User: The target is a GntR family transcriptional regulator from Kitasatospora: MNRKNDEERAPYRKAADAMRQDIADGRLKAGDKLPALSEIEKRFGIANMTARSAVRVLREEGLVYAVQGVGTFVRAKAQPEPADEKAEAGGETIEVSAADLAKITDLVTGLAAQLQQLQEQQEQFRQQLAQFERNAR

The starting antibody Fv, numbered sequentially along each chain, is: VH: QVQLKESGPGLVAPSQSLSITCTVSGFPLFLLRVHWVRQPPGKGLEWLGIIYAGGDTNYDSALMSRLSISKDNSKSQVFLKMNSLQSTDTAMYYCASQGNDPGSPIPYWGQGTLVTVSA VL: DVLMTQTPLSLPVSLGDQASISCRSSQIIDPSYPYNTLEWYLQKPGQSPKLLIYKVSNRFSGVPDRFSGSGSGTDFTLKISGVEAEDLGVYYCFQRTPSSATFGGGTQLEIK

The two are predicted to dock like this:
Amino acid sequence: MNRKNDEERAPYRKAADAMRQDIADGRLKAGDKLPALSEIEKRFGIANMTARSAVRVLREEGLVYAVQGVGTFVRAKAQPEPADEKAEAGGETIEVSAADLAKITDLVTGLAAQLQQLQEQQEQFRQQLAQFERNAR
Amino acid sequence: QVQLKESGPGLVAPSQSLSITCTVSGFPLFLLRVHWVRQPPGKGLEWLGIIYAGGDTNYDSALMSRLSISKDNSKSQVFLKMNSLQSTDTAMYYCASQGNDPGSPIPYWGQGTLVTVSA
Amino acid sequence: DVLMTQTPLSLPVSLGDQASISCRSSQIIDPSYPYNTLEWYLQKPGQSPKLLIYKVSNRFSGVPDRFSGSGSGTDFTLKISGVEAEDLGVYYCFQRTPSSATFGGGTQLEIK
Repeated sequence: MNRKNDEERAPYRKAADAMRQDIADGRLKAGDKLPALSEIEKRFGIANMTARSAVRVLREEGLVYAVQGVGTFVRAKAQPEPADEKAEAGGETIEVSAADLAKITDLVTGLAAQLQQLQEQQEQFRQQLAQFERNAR
Repeated sequence: QVQLKESGPGLVAPSQSLSITCTVSGFPLFLLRVHWVRQPPGKGLEWLGIIYAGGDTNYDSALMSRLSISKDNSKSQVFLKMNSLQSTDTAMYYCASQGNDPGSPIPYWGQGTLVTVSA
Repeated sequence: DVLMTQTPLSLPVSLGDQASISCRSSQIIDPSYPYNTLEWYLQKPGQSPKLLIYKVSNRFSGVPDRFSGSGSGTDFTLKISGVEAEDLGVYYCFQRTPSSATFGGGTQLEIK
């Protein structure tokens, strides 16, 4: 412990480093939902607040984004923007940069994930109602 | 809820190519992972490959030289292509969907489509 | 590649018996690592596979509690307490990694 006490990376940075590598190695793909905080806690043997800090590091680095009530998602990679000078030079055309397209993709992914969660809750309720009707009759 | 349905050619001659279409409904395809699995008659299940939500693919190592998986998100379709067919490729072919997180289950399966490779 | 060896190949039982199906992997599967997972499926004659258990021990929605999964390392087990007629069919274990996946060879559960 003491040997690396002050000079070691903090536990939340070690967890962030591992997840950053998961993204770099393609174990987590663009648009993927990150494992739940409880799974991150279990994987790294860390407390909830430490797991939250690890995810915050990834979010501050622009690698992930949060969707309230749904989870955290891997951000689509930005492409170099060969069209940046076109947008200024034209003024007569509307161009969408690769970074803007990635941002729109992330927003749409988050909205659709919220919809899926609601649909899953609806389906679970429908299954419970069907079981209740069978048992009550 | 996610529904999947496979559509394939039925009968194919040896050495030809197989193309199967999986049509996905009830949820946006661009947010799903889709697996392909086959089952030769009277035999077990064999995993073939996956296409991820973002379009990346992974394949069974023994078959990867002959397989290609692609999709068209706007048509909500996933495509399996297999080249150089042999009689041992006769099987029921299934597509199955997974949510876009790595640990999510694979609960939704198509009914399968039988492909017979015969002269 | 991970190889999944499933035993027994055929399991005759009487209704009401407990059944136990074993699945062994050629590599250690750490269930705390979120990118690996071990699943169990039942395929009834003429039907598509049906998910029973995911992440080693989690029952999928609607699966009766007589089904239980357990295991760690290389050894995994599906147990069925009080086998019912609708449980007959072929059971498959299925292991996933980030880049690949493998089914076991299957276990046919049948009535004596």

Model: All structures and binding outcomes here are computed predictions, not measurements.

User: The first step changes VH G to A at position 26, D to S at 56 and D to S at 101. Does that weaken binding?

Model: Yes, predicted binding is far weaker. VH D56 originally forms a salt bridge with target K29, and VH D101 rests against target K33. Removing acids beside lysines may hurt, but the variant cannot be placed reliably.

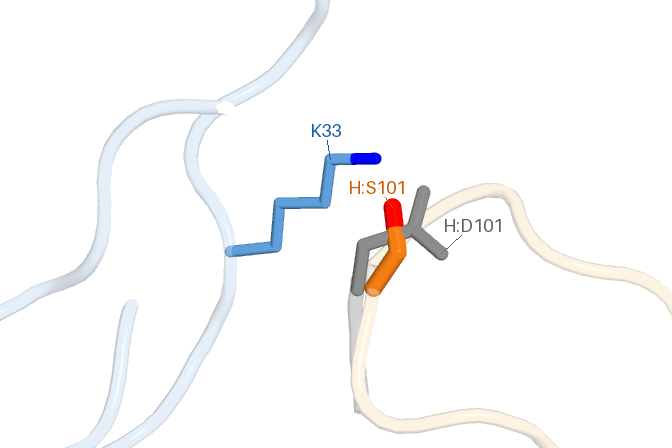
VH D to S at position 101, overlaid on the earlier pose near target K33, with the old side chain gray, the new orange and the target blue. In every panel, a dashed line is a polar contact in that particular model; the text follows the consensus of the predictions, so the two can differ.

User: Do VH G to D at position 26 and VL Y to D at 35 reduce the hold?

Model: Yes, the modelled hold drops sharply, leaving no dependable pose. VL Y35 hydrogen-bonds to target D22 and touches L28 and P35; aspartate lacks the ring and might repel D22.

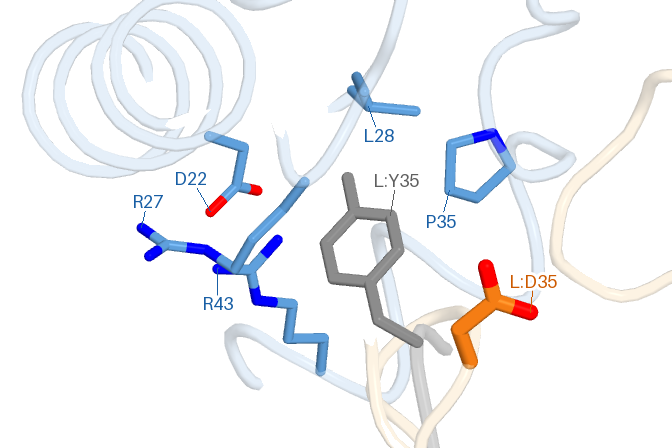
VL Y to D at position 35, overlaid near target D22, L28 and P35.

User: Do VH F to L at position 27 and VL Y to V at 33 give a gain-of-binding variant?

Model: No, a large loss is predicted, with the pose unresolved. VH F27 lies against target Q116, while VL Y33 hydrogen-bonds to target R27 and touches R43. Smaller aliphatic residues may not replace those contacts.

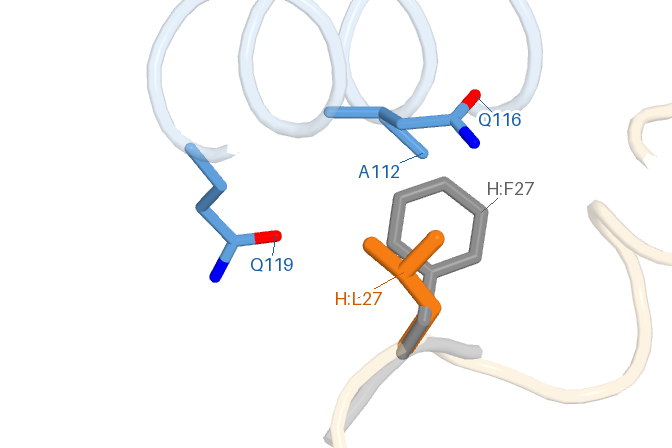
VH F to L at position 27, overlaid near target Q116.

User: Is binding stronger or weaker with VH L to Y at position 31, Y to F at 52 and D to K at 101?

Model: Much weaker, by prediction. The originals meet target T109 and A112, K29, and K33, respectively. The new lysine could repel target K33, though no trustworthy pose confirms this.

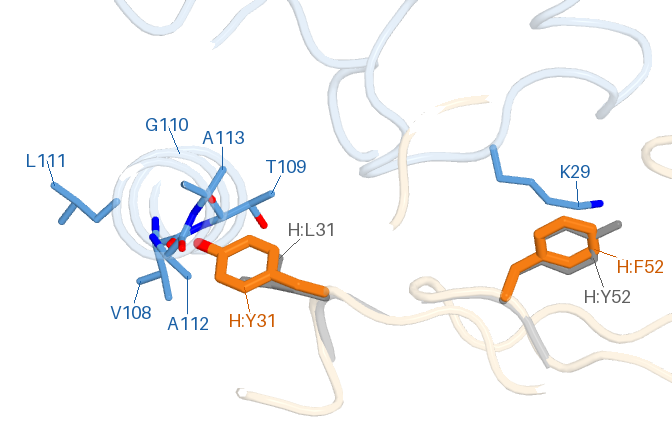
VH L to Y at position 31 and Y to F at 52, overlaid near target K29, T109 and A112.

User: Would you expect VH L to S at position 31 and VL Y to N at 35 to loosen the hold?

Model: Yes, it is expected to loosen. The pose is uncertain, but small polar residues plausibly sacrifice packing against target A112, L28 and P35.

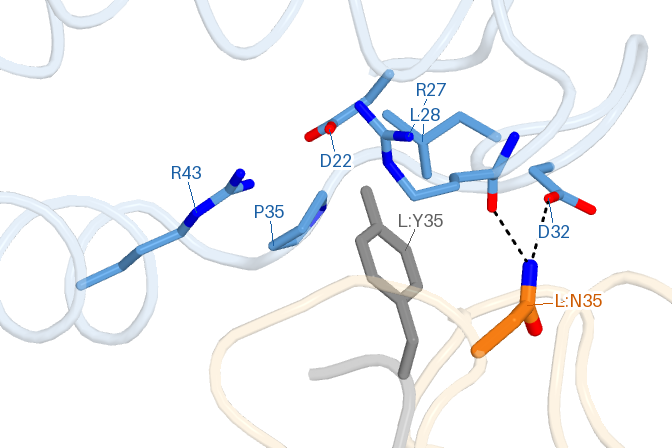
VL Y to N at position 35, with target D22, L28 and P35.

User: Do VL Y to L at position 33 and Y to S at 35 make a weaker binder?

Model: Yes, weaker in the model, with no clear placement. Both tyrosines supply rings and hydrogen bonds around target D22, R27 and R43, which may explain it. The start remains the incumbent.

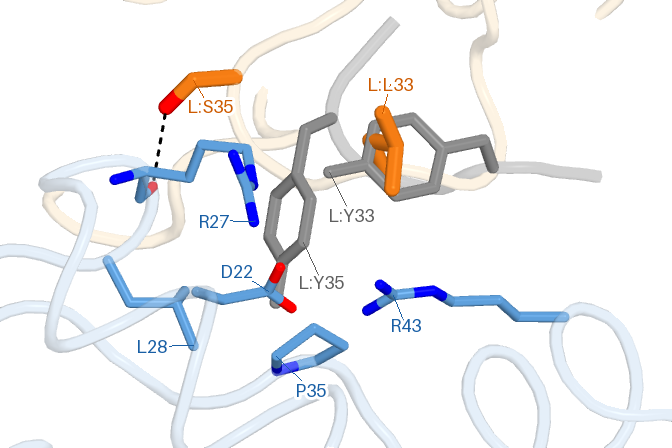
VL Y to L at position 33 and Y to S at 35, with target D22, R27 and R43.

User: Do VH L to F at position 31, VH G to Y at 103 and VL S to N at 99 reduce the hold?

Model: No, the predicted hold becomes firmer, and all three carry forward. In a shifted pose, VH F31 loses leucine's contacts, but two previously idle positions engage: VH Y103 lies against target P35, and VL N99 hydrogen-bonds to target K29. Aromatic rings suit proline, though no change is tested alone.

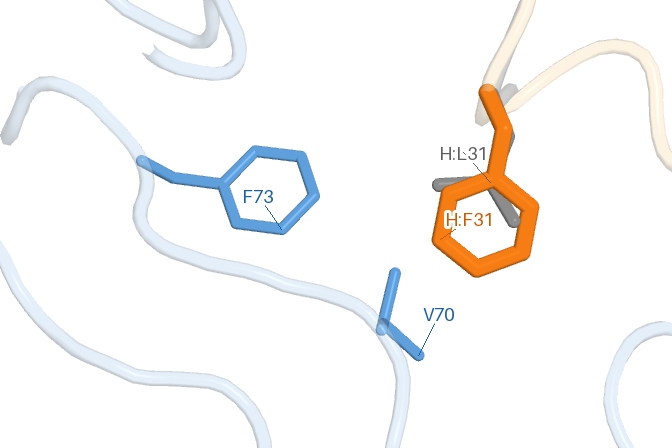
VH L to F at position 31, overlaid on the new pose near target V70 and F73.

User: Do VH N to D at position 58 and N to R at 100 count as a gain of binding?

Model: Yes, computed binding improves, making this the incumbent. As the pose shifts, VH D58 turns a glancing contact with target K29 into a salt bridge. VH R100 keeps hydrogen bonds to the target's G31 and K33 backbone and reaches F73. Either charge pairing or longer reach could help.

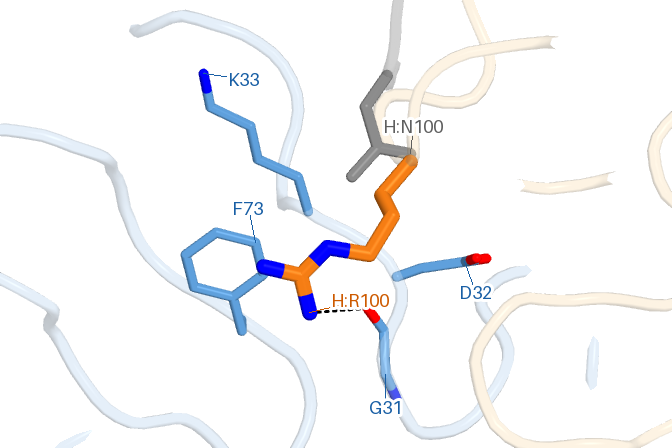
VH N to R at position 100, with target G31, K33 and F73.

User: Is binding stronger or weaker with VH P to E at position 28 and VL P to Y at both 31 and 34?

Model: Far weaker than the incumbent, in the prediction. The pose moves, VL residue 31 trades target K42 for E39, and VL residue 34 leaves target R43. VH residue 28 stays unengaged. The rigid prolines may shape their loops.

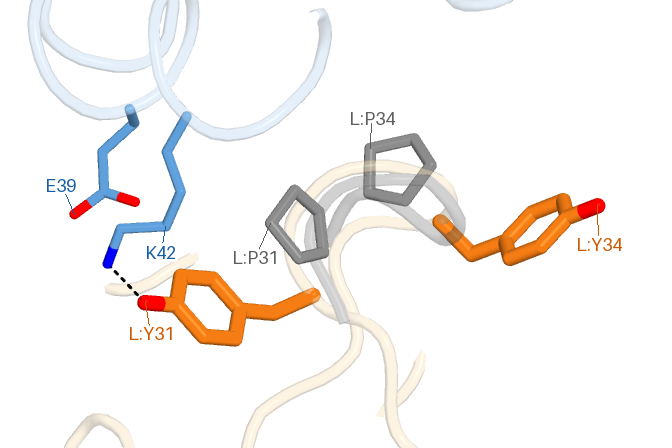
VL P to Y at positions 31 and 34, overlaid near target E39 and K42.

User: Would VH D to P at position 56 and D to S at 58 loosen the hold?

Model: Yes, the modelled hold loosens greatly, and no reliable pose emerges. Both acids near target K29 disappear, including its salt-bridge partner, and proline may distort the loop.

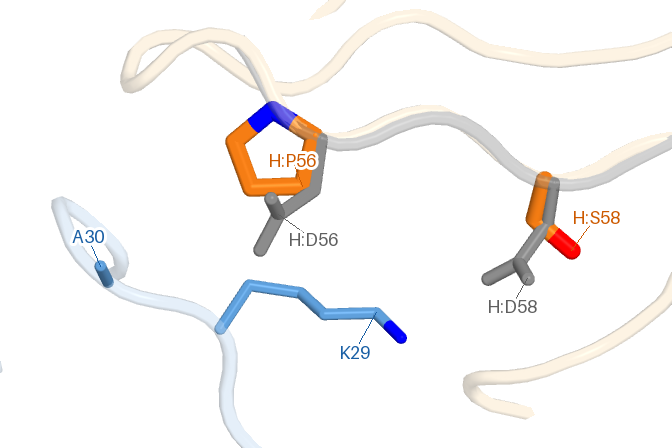
VH D to P at position 56 and D to S at 58, overlaid near target K29 and A30.

User: Do VH D to Y at position 101 and P to T at 102 weaken binding?

Model: Yes, predicted binding falls steeply. VH Y101 extends beyond target K33 to L34 and P35 and hydrogen-bonds to E39. But the pose shifts, VH residue 102 leaves target L28, and VH Y103 loses target P35, perhaps displaced by the new ring.

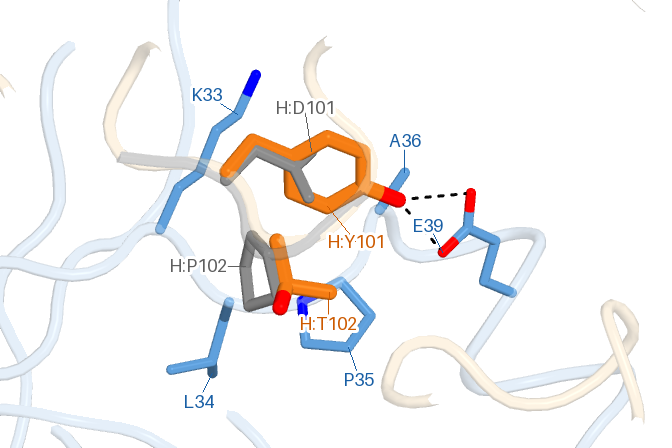
VH D to Y at position 101 and P to T at 102, overlaid near target K33, P35 and E39.

User: Does reverting VH R to N at position 100 and Y to G at 103 reduce the hold?

Model: Yes, the computed hold is greatly reduced. In an altered pose, VH N100 keeps only its bond to target G31, and glycine cannot replace tyrosine against target P35 and E39.

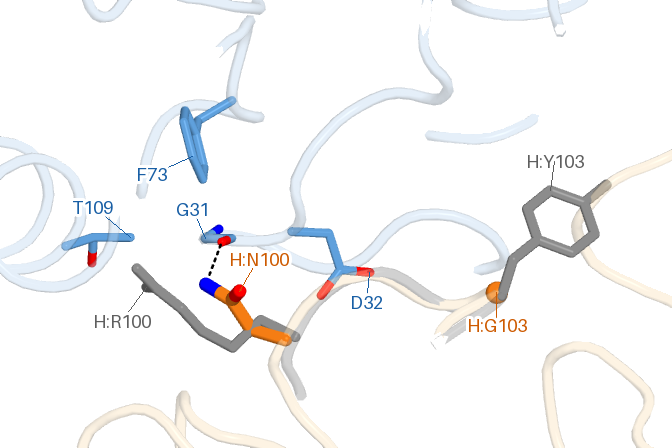
VH R to N at position 100 and Y to G at 103, overlaid near target G31 and F73.

User: Should VH F to L at position 30 with VL S to T at 32 be considered a gain-of-binding variant?

Model: Yes, a gain is predicted, and both join the incumbent. VH residue 30 gives up target K103, previously unengaged VL residue 32 just grazes target R43, and VH R100 loses its bond to target G31. These contacts do not explain the improvement.

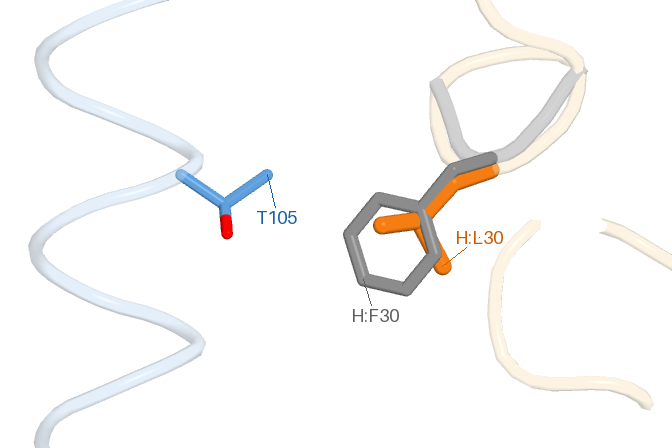
VH F to L at position 30, overlaid near target T105.

User: Which describes VH Y to N at position 52 with P to L at 102: stronger or weaker?

Model: Far weaker, as modelled. VH N52 still meets target K29, and VH L102 sits more snugly against target L28 and D32. However, VH Y103, VL P31 and VL N99 lose target P35, K42 and K29, respectively, suggesting wider disruption.

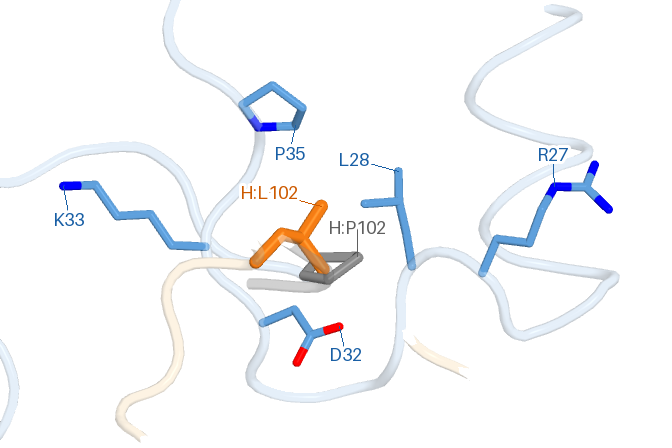
VH P to L at position 102, with target L28 and D32.

User: Would you expect VH R to N at position 100 and VL F to Y at 60 to loosen the hold?

Model: Yes, the predicted hold loosens. VH N100 regains the bond to target G31 but loses F73. VL residue 60 makes no lasting contact either way, so losing arginine's reach is the likelier cause.

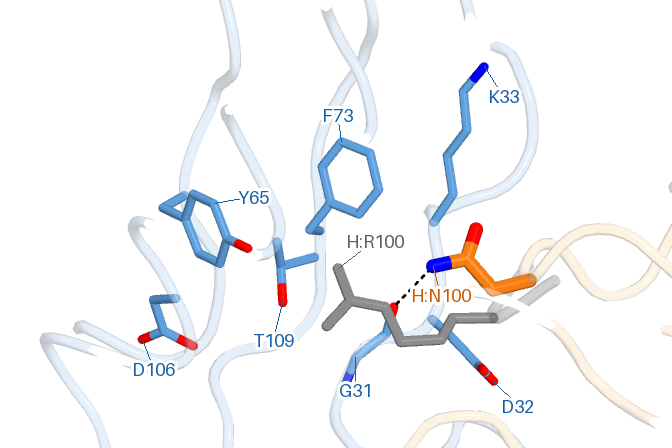
VH R to N at position 100, with target G31, K33 and F73.

User: Do VH F to V at position 31, VL P to E at 31 and VL Y to F at 35 make a weaker binder?

Model: Yes, computed binding weakens. VH V31 keeps the incumbent's contact with target T109, but VL E31 leaves target K42. VL F35 loses tyrosine's packing and its hydrogen bonds to target D22 and R43, suggesting that the hydroxyl anchors the ring.

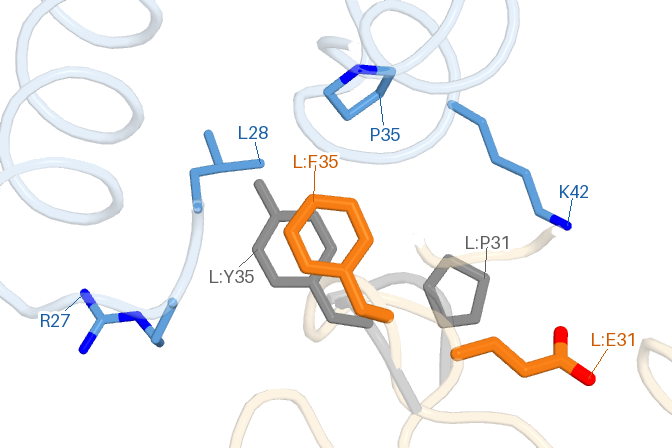
VL P to E at position 31 and Y to F at 35, overlaid near target L28, P35 and K42.

User: Do VH Y to W at position 52 and VL P to W at 31 reduce the hold?

Model: Yes, the predicted hold is much reduced. VH W52 keeps target K29 and adds D32, while VL W31 keeps target K42. Yet target K29 exchanges its bonds with VH D58 and VL N99 for a salt bridge with VH D56, possibly a poorer arrangement.

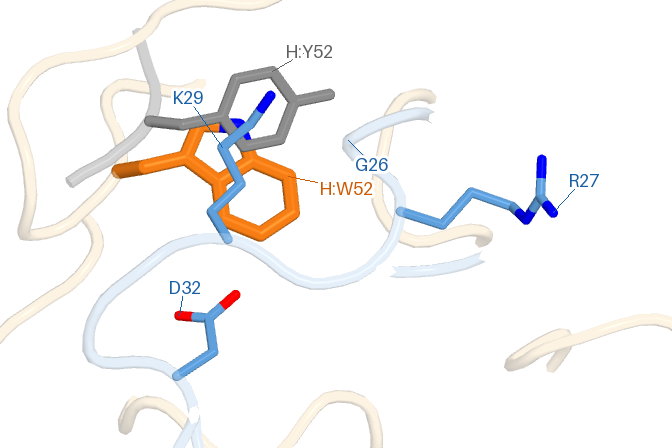
VH Y to W at position 52, with target K29 and D32.

User: Which design is best overall?

Model: The incumbent, predicted to bind far better than the start, carries VH L30, F31, D58, R100 and Y103 with VL T32 and N99: VH: QVQLKESGPGLVAPSQSLSITCTVSGFPLLFLRVHWVRQPPGKGLEWLGIIYAGGDTDYDSALMSRLSISKDNSKSQVFLKMNSLQSTDTAMYYCASQGRDPYSPIPYWGQGTLVTVSA VL: DVLMTQTPLSLPVSLGDQASISCRSSQIIDPTYPYNTLEWYLQKPGQSPKLLIYKVSNRFSGVPDRFSGSGSGTDFTLKISGVEAEDLGVYYCFQRTPNSATFGGGTQLEIK

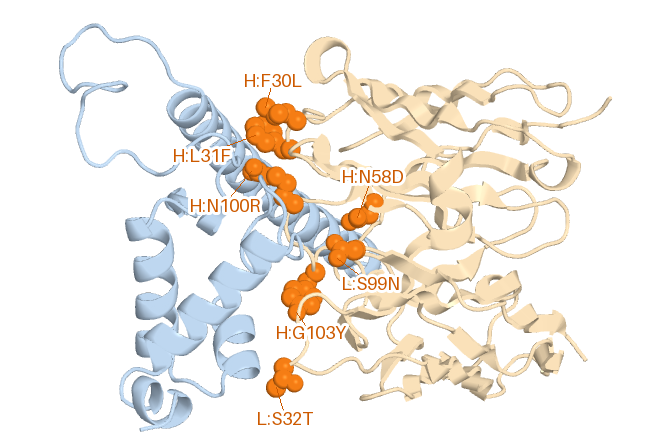
The final complex, with the target pale blue, the binder pale orange and side chains differing from the start as orange spheres.

User: What does this target want from a binder?

Model: The predictions favor complementary charges: VH D58 at target K29, VH R33 at target D32, VH D101 beside target K33, and VL K55 at target E39. Target K29 also takes a ring from VH Y52 and a hydrogen bond from VL N99.

They also favor tyrosines at VL 35 and VH 103 around target P35, the former bonding to target D22 and R43, and a long arginine at VH 100 reaching target F73.

Because changes come in groups, individual roles remain inferences. Still, the predictions argue against replacing VL Y35 or VH Y52, removing acids near the target's lysines, or swapping the prolines at VL 31, VL 34 and VH 102, even for residues that add local contacts.